The target is a putative nickel-responsive regulator from an unclassified Hydrogenobaculum, possibly just one domain of it: MENMDRAKIERICITIPKELVDFIDKKVEQSYASRSEFIRDLVREAIVEDEWKDENNELIGVLVIIYDHHKRELTQKLLDIQHNHYINILCTTHIHIDHNNCLESIMIKGPSQTIIETVNVIAGLNGVKFAKLVKASKL

The starting binder is a nanobody of 116 residues: QVQLVESGGGLVQPRGSLRLSCAASGFTLSKAYVSWYRQAPGKEREMVSTIWVSRNLTNYSDSVKGRFTISRDNAKNTVYLHMNSLKPEDTAVYYCNAVRKGIDPWGQGTQVTVSS

Co-folded model of the target and the binder:
Amino acid sequence: MENMDRAKIERICITIPKELVDFIDKKVEQSYASRSEFIRDLVREAIVEDEWKDENNELIGVLVIIYDHHKRELTQKLLDIQHNHYINILCTTHIHIDHNNCLESIMIKGPSQTIIETVNVIAGLNGVKFAKLVKASKL
Amino acid sequence: QVQLVESGGGLVQPRGSLRLSCAASGFTLSKAYVSWYRQAPGKEREMVSTIWVSRNLTNYSDSVKGRFTISRDNAKNTVYLHMNSLKPEDTAVYYCNAVRKGIDPWGQGTQVTVSS
């Protein structure tokens, strides 16, 4: 999938059921400059999901986790996973939310399948309460 | 019932060899991140070796690199730790851990004793 930032703009005409148009207009009122901007973002999101299906792409994701920092085995496993040479951790940010909970953001670079497998392992660790992967793209 | 069972521990002389087994039941290891840990008396549990089973990607702690080999047998739903050139400092209870989405089971451990 190539970068579209230099592409020539094309005008299109589409028909959409009124109920869906009402939803679009609600979202535009809240967050977007136009219907076109909203639709472009939806198309970009679909392209990103397709890009992440290609195992050969080297991609970047951001994994956000919340976990119990008092569980020593969890902390050791997180360190072991992050030191795995096959997983390229670009950077990690860490904060204490409260006495029992830490939030980490972990920037991971690599083939999409490797990133997803890493996320599934981390999300499976005992003591990880929240795990969400943000799939990044240059689009 | 999700379970891991370690086996293959025992008493061995220095420079000897052992093969530990970690057999899974109730789930498959084929997509798991499997780790061997060990804990010597009075010491903290430490990582020994890991394997990303689906990709056959292995890692080792510096203390065992070159002496231990982790491997998989998906048909038997089992991961092995082949331990060679054993030293008295390898004496410990060895634990197997497997992580997949939704589960993080541990085995009960198997004792390895290297006599001096």
């Amino acid at each position: 999938m190539e970068n579209m930032d230099r592409a020539k703009i094309e005008r299109i005409c589409i028909t959409i059921p009124k109920e869906l148009v009402d939803f679009i207009d609600k979202k535009v009122e809240q967050s977007y400059a136009s219907r076109s901007e909203f639709i472009r973002d939806l198309v970009r999101e679909a392209i990103v999901e397709d890009e992440w299906k290609d195992e050969n792409n080297e991609l970047i994701g951001v994994l956000v986790i919340i976990y119990d920092h008092h569980k020593r085995e969890l902390t050791q496993k997180l360190l072991d996973i992050q030191h795995n040479h096959y997983i390229n951790i670009l950077c990690t940010t860490h904060i204490h939310i409260d006495h029992n909970n830490c939030l980490e953001s972990i920037m991971i670079k690599g083939p999409s399948q490797t990133i997803i497998e890493t996320v599934n392992v981390i999300a499976g660790l005992n003591g990880v309460k929240f795990a969400k992967l943000v799939k990044a793209s240059k689009l | 019932q999700v379970q891991l069972v370690e086996s293959g521990g025992g008493l061995v002389q220095p420079r000897g060899s052992l093969r530990l087994s970690c057999a899974a039941s109730g789930f498959t290891l084929s997509k798991a991140y499997v780790s061997w840990y060990r804990q010597a008396p009075g010491k903290e549990r430490e990582m020994v070796s890991t394997i990303w089973v689906s990709r056959n990607l292995t890692n080792y702690s510096d203390s065992v690199k070159g002496r231990f080999t982790i491997s998989r047998d998906n048909a038997k739903n089992t991961v092995y730790l082949h331990m060679n050139s054993l030293k008295p400092e390898d004496t410990a209870v060895y634990y197997c851990n497997a992580v997949r989405k939704g589960i993080d089971p541990w085995g009960q451990g198997t004792q390895v004793t290297v006599s001096s």

The site spans helical target residues from Arg72 to Ile81 and from Gln113 to Gly124, plus loop residues Asn84 to Ile87, Leu125 and Asn126. Numbering is sequential along each chain, with no antibody scheme. All structures and outcomes here are computed predictions, plausible but untested by experiment. Each step alters the template, the best design so far, and changes always refer to binder residues.

Is Asn59Phe predicted to be neutral for binding? No, it is detrimental. In CDR2, Asn59 only grazes the target's His83, Asn84 and His85. With phenylalanine the complex cannot be modelled reliably, perhaps because a bulky ring suits this polar edge poorly.

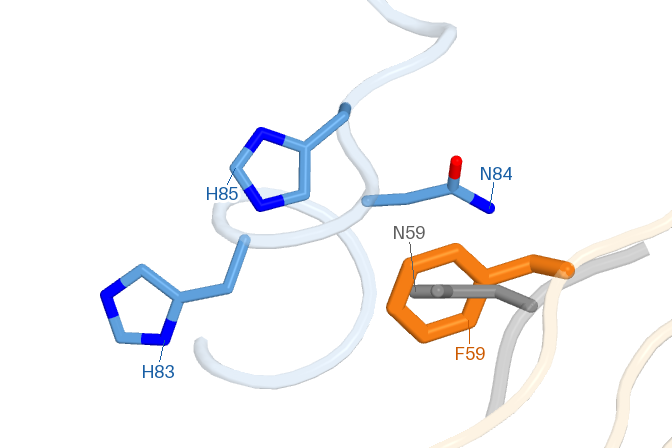
Asn59Phe near target His83, Asn84 and His85, with the old side chain gray, the new one orange and target residues blue. Only one of the repeated predictions is pictured each time, with dashes for its possible hydrogen bonds; the discussion ignores those that don't recur across predictions.

Which is predicted to bind more strongly, Val99Phe or the template? The template. Val99 in CDR3 nestles against the target's Val121, Gly124 and Leu125. The variant's placement is uncertain, but the ring may be too large for this nonpolar patch.

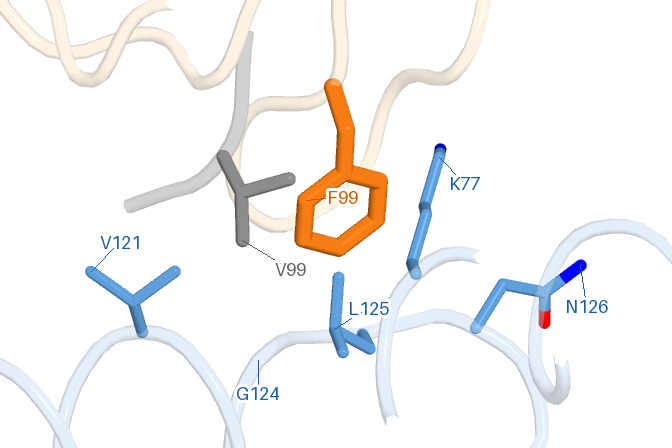
Val99Phe near target Val121, Gly124 and Leu125.

If the template acquires Asn59Leu and Asp104Thr, where does predicted binding move? Downward. Asp104 in CDR3 forms a salt bridge with target Lys77 and a hydrogen bond to the backbone of Asn126. Threonine lacks its charge, and leucine removes the amide at 59. No dependable arrangement emerges, and either change could be responsible.

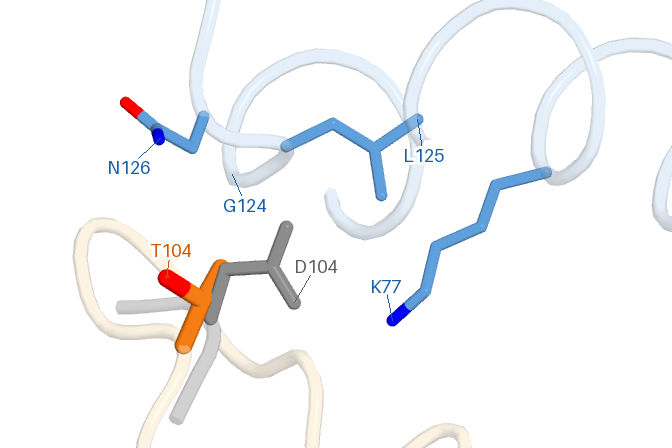
Asp104Thr near target Lys77 and Asn126.

How do Ser54Arg and Ile103Gly affect modelled recognition of the target? It improves. Position 54 in CDR2 trades a hydrogen bond with target Glu117 for a salt bridge, while 103 in CDR3 skims target Gly124 before and after. The binder's Arg55 gains contact with Thr114, and its Glu44 loses a salt bridge to Arg72. Both changes enter the template, their separate effects unresolved.

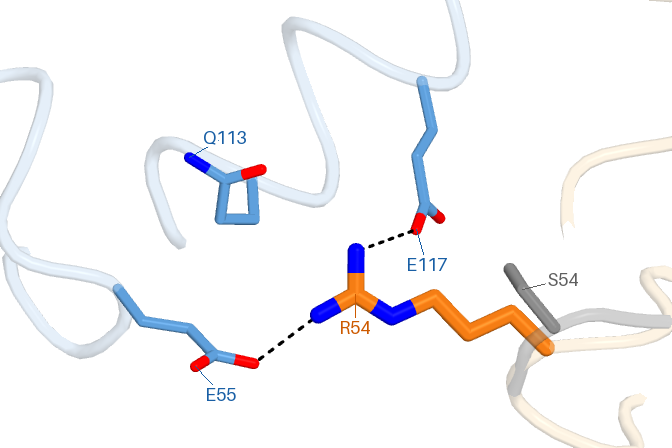
Ser54Arg near target Gln113 and Glu117.

Is predicted binding preserved, improved or reduced by Tyr33Asn with Asn59Asp? Greatly reduced. Tyr33 in CDR1 covers the target's Ile81 and Val121 and hydrogen-bonds to Asn84. Asparagine offers far less nonpolar surface, while aspartate adds charge at 59. Either could matter, and the variant finds no convincing fit.

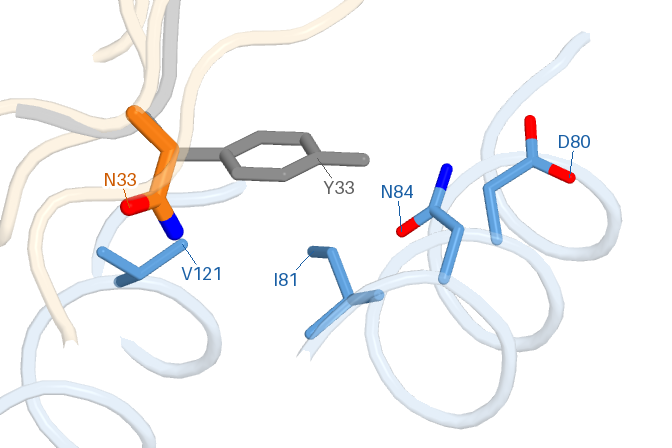
Tyr33Asn, laid onto the earlier design's pose, near target Ile81, Asn84 and Val121.

Is Arg55Tyr neutral for predicted binding? Yes, about neutral, so the template stands. Arg55 in CDR2 hydrogen-bonds to target Thr114 and pairs with Glu117. Tyrosine instead leans on Tyr86 and hydrogen-bonds to Glu117, apparently a fair exchange.

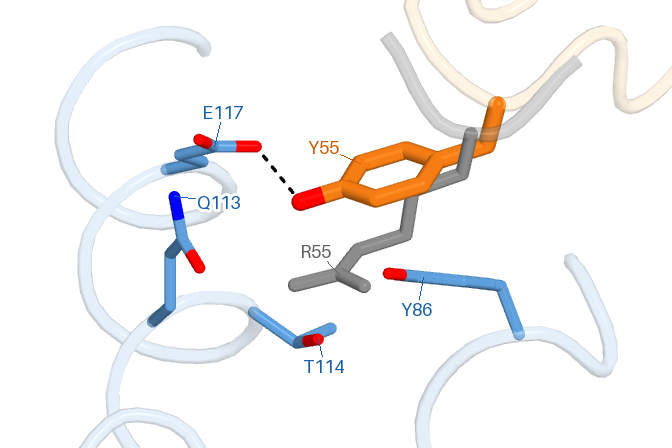
Arg55Tyr near target Tyr86, Thr114 and Glu117.

Ranked against the template, how does Asn59Leu with Asp104Gln bind? The template is predicted to be far stronger. Glutamine cannot keep the salt bridge to target Lys77, and the variant's position is unclear. Every variant so far that replaces Asn59 has fared worse, which casts suspicion on the leucine without clearing the glutamine.

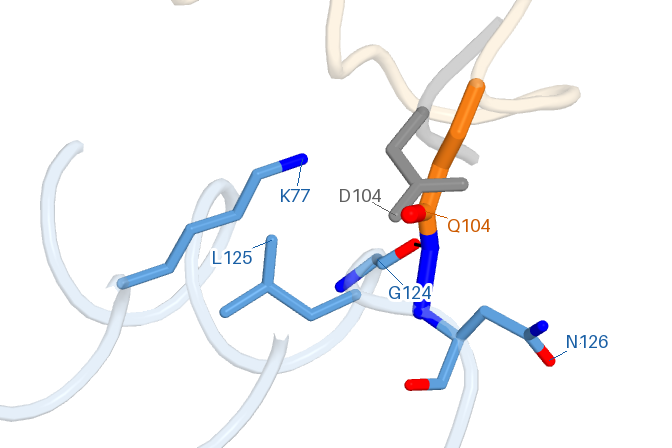
Asp104Gln near target Lys77, Leu125 and Asn126.

Suppose the template acquires Leu57Ser: which way is binding expected to go? Upward, and the change is kept. This CDR2 position rests against target Tyr86 with either side chain, and the binder's Trp106 regains contact with Lys77. The contacts explain little, though a small polar residue may sit more easily beside this loop.

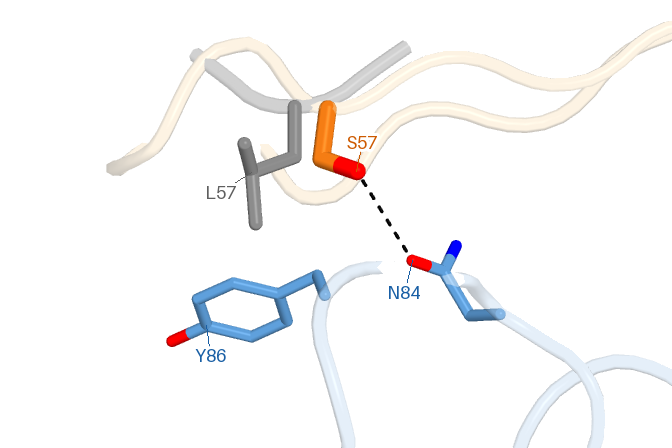
Leu57Ser near target Asn84 and Tyr86.

What does Arg54Ser do to predicted recognition? It improves it, so serine returns to the template. The salt bridge with target Glu117 reverts to a hydrogen bond. The binder's Lys31 now meets Glu117 and its Tyr33 engages Lys77 and Asp80, although Trp52 and Arg55 give up some contacts. The smaller residue may let the loops settle better. In hindsight, Ile103Gly looks the likelier source of the earlier gain, though it is never tested alone.

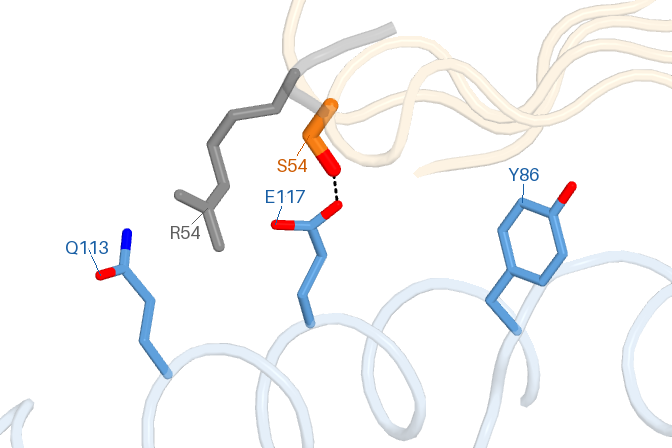
Arg54Ser near target Glu117.

Does Asp104Asn preserve, improve or reduce modelled binding? It preserves it, and aspartate stays. The hydrogen bond moves from the backbone of target Asn126 to that of Gly124, and the binder's Trp52 loses touch with Ile87. In this template Asp104 has no salt bridge to Lys77, which may be why its charge is dispensable.

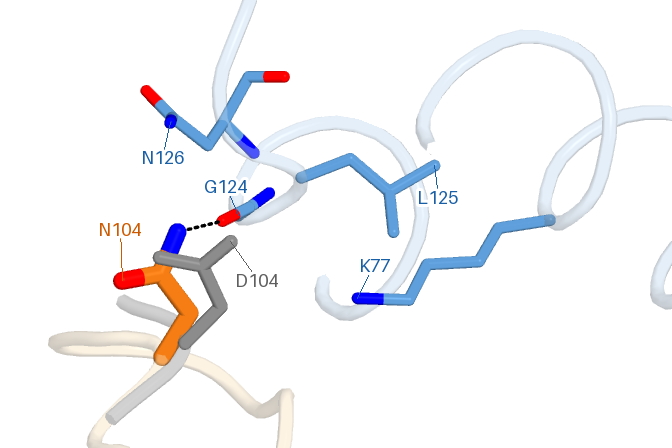
Asp104Asn near target Gly124 and Asn126.

Are Ser57Lys and Gly103Phe together predicted to be neutral? No, they are strongly detrimental. Ser57 by now hydrogen-bonds to target His85, whereas lysine keeps only the contact with Tyr86. Phenylalanine still just brushes Gly124. The binder's Asp104 regains its salt bridge, but Lys31 and Tyr33 lose their recent contacts. Added bulk at either position might shift the fit.

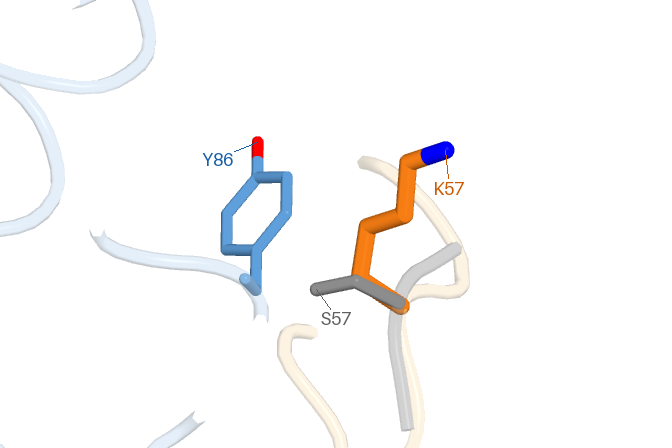
Ser57Lys near target Tyr86, with the old binder laid onto the new pose.

Which has the stronger predicted binding, Asp104Glu or the template? Neither, so the template remains. The longer acid keeps the backbone bond to target Asn126, touches Leu125 and reaches Lys77 for a salt bridge. These extra contacts bring no evident benefit, again suggesting that this charge pair matters little.

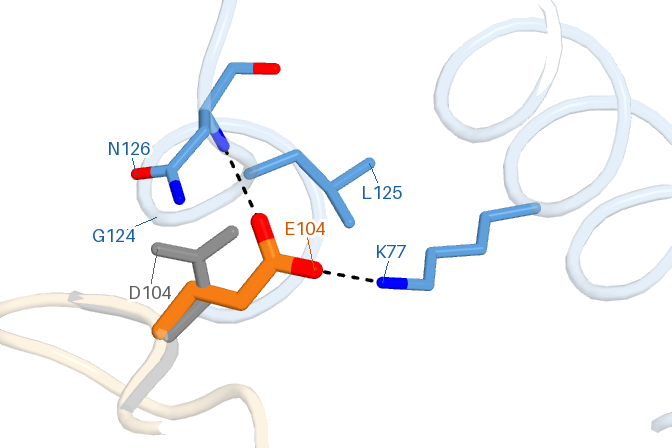
Asp104Glu near target Lys77, Leu125 and Asn126.

Were the template to gain Trp52Tyr, where would modelled binding head? Sharply downward. Trp52 in CDR2 lies among the target's Ile81, His85, Ile87, Glu117, Thr118 and Val121, and hydrogen-bonds to Glu117. Tyrosine makes hydrogen bonds to Glu117 and Thr118 but loses the packing, and the binder's Lys31 and Tyr33 shed contacts too. Polar bonds seem a poor substitute for the broad indole ring.

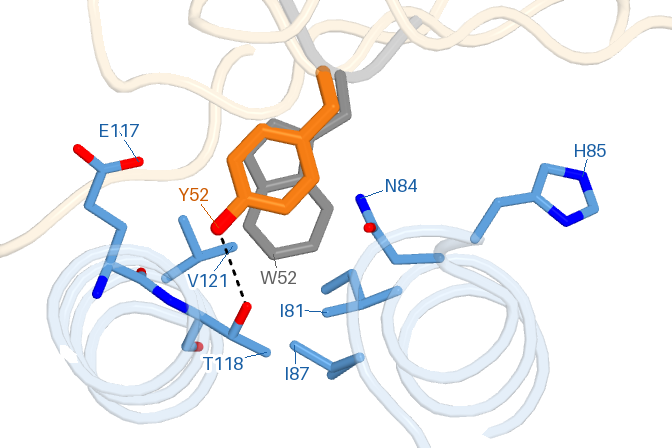
Trp52Tyr near target Ile81, His85, Ile87, Glu117, Thr118 and Val121.

How well is the binder expected to recognise the target after Ser35Asp? Much less well. Ser35 in CDR1 lies just within reach of target Lys77, so an acid might seem complementary. Yet no trustworthy complex results, possibly because a larger, charged group is hard to accommodate here.

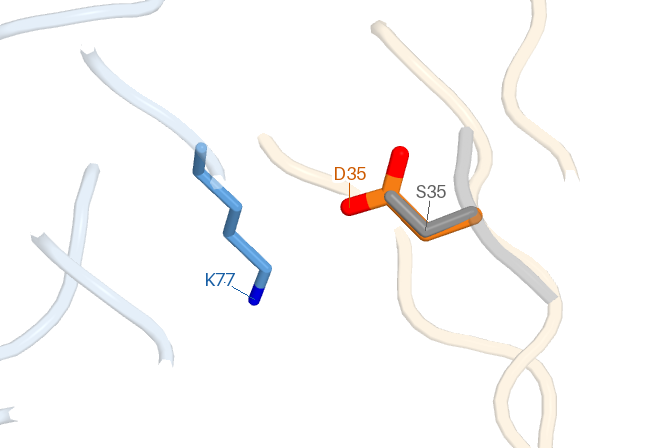
Ser35Asp, laid onto the earlier design's pose, near target Lys77.

Following Asn97Ile, is computed binding preserved, improved or reduced? Greatly reduced. Asn97 in CDR3 hydrogen-bonds to target Lys77, while isoleucine makes no lasting contact. The binder's Tyr37 also loses its bond to Gln76, although Arg55 gains a salt bridge with Glu117. The lysine appears to need a polar partner here.

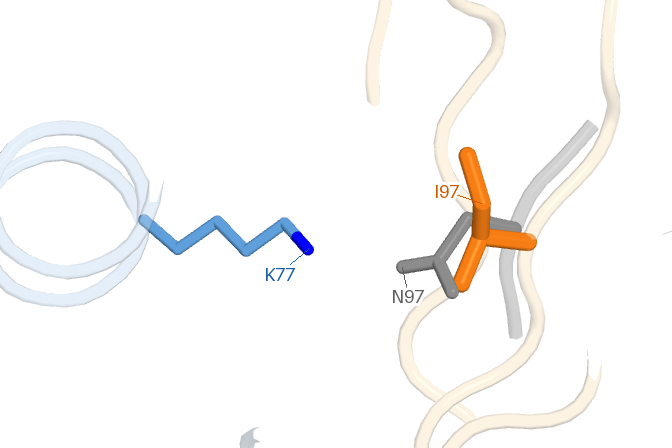
Asn97Ile near target Lys77.

Is Arg55Lys with Gly103Ser neutral for predicted binding? Yes, and neither is carried forward. Arg55 touches target Ile87 and hydrogen-bonds to Thr118 and the backbone of Thr114, whereas lysine bonds to the backbone of His85. Serine, like glycine, hardly reaches Gly124. Position 55 again seems able to switch partners.

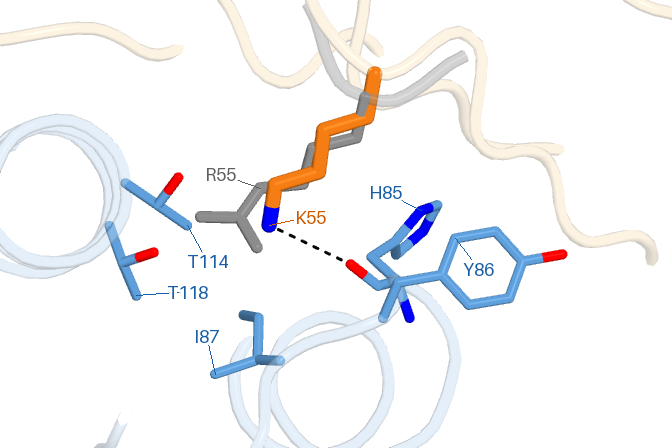
Arg55Lys near target His85, Ile87, Thr114 and Thr118.

Between the template and a variant with Thr50Glu and Asn97Lys, which is predicted to bind better? The template, by a wide margin. Thr50 in CDR2 hydrogen-bonds to target Asp80 and His85, and Asn97 to Lys77. The changes would put acid beside acid and lysine beside lysine. Repulsion at either spot is plausible, but the variant's placement is too uncertain to tell.

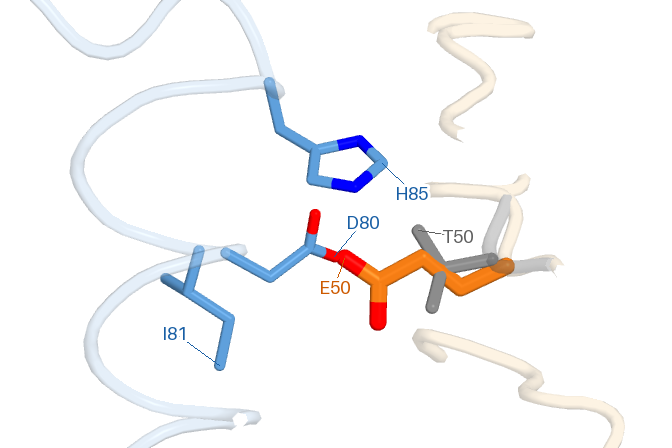
Thr50Glu, laid onto the earlier design's pose, near target Asp80 and His85.

The best design overall carries Leu57Ser and Ile103Gly. It is predicted to bind far better than the start, with a confidently modelled interface: QVQLVESGGGLVQPRGSLRLSCAASGFTLSKAYVSWYRQAPGKEREMVSTIWVSRNSTNYSDSVKGRFTISRDNAKNTVYLHMNSLKPEDTAVYYCNAVRKGGDPWGQGTQVTVSS

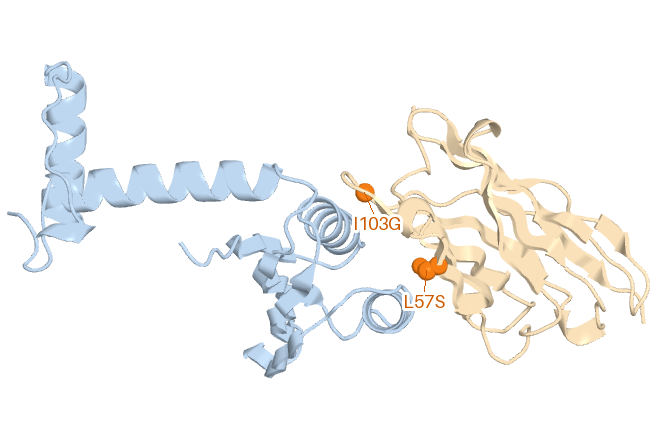
The final complex, with the target pale blue, the binder pale orange and side chains that differ from the start as orange spheres.

For this target, the predictions favor a nonpolar centre ringed by compact polar residues. The binder's Trp52 and Tyr33 spread aromatic surface over target Ile81, His85 and Val121, and the smaller Val99 fits against Gly124 and Leu125. Around them, neutral hydrogen-bonding side chains suit the site: Asn97 for target Lys77, Thr50 and Asn59 for Asp80, Ser54 for Glu117, and Ser57 for His85. The binder's framework residues Glu44 and Arg45 pair with target Arg72 and Glu73, though neither is varied.

Binder positions 55 and 104 tolerate several polar side chains, and the better designs keep 103 small, though the evidence for 103, 33 and 50 comes only from paired changes. The predictions argue against shrinking Trp52, putting phenylalanine at 59 or 99, making 97 nonpolar, adding an acid at 35, or placing like charges beside target Lys77 and Asp80. An extra salt bridge alone is no reason to expect stronger binding.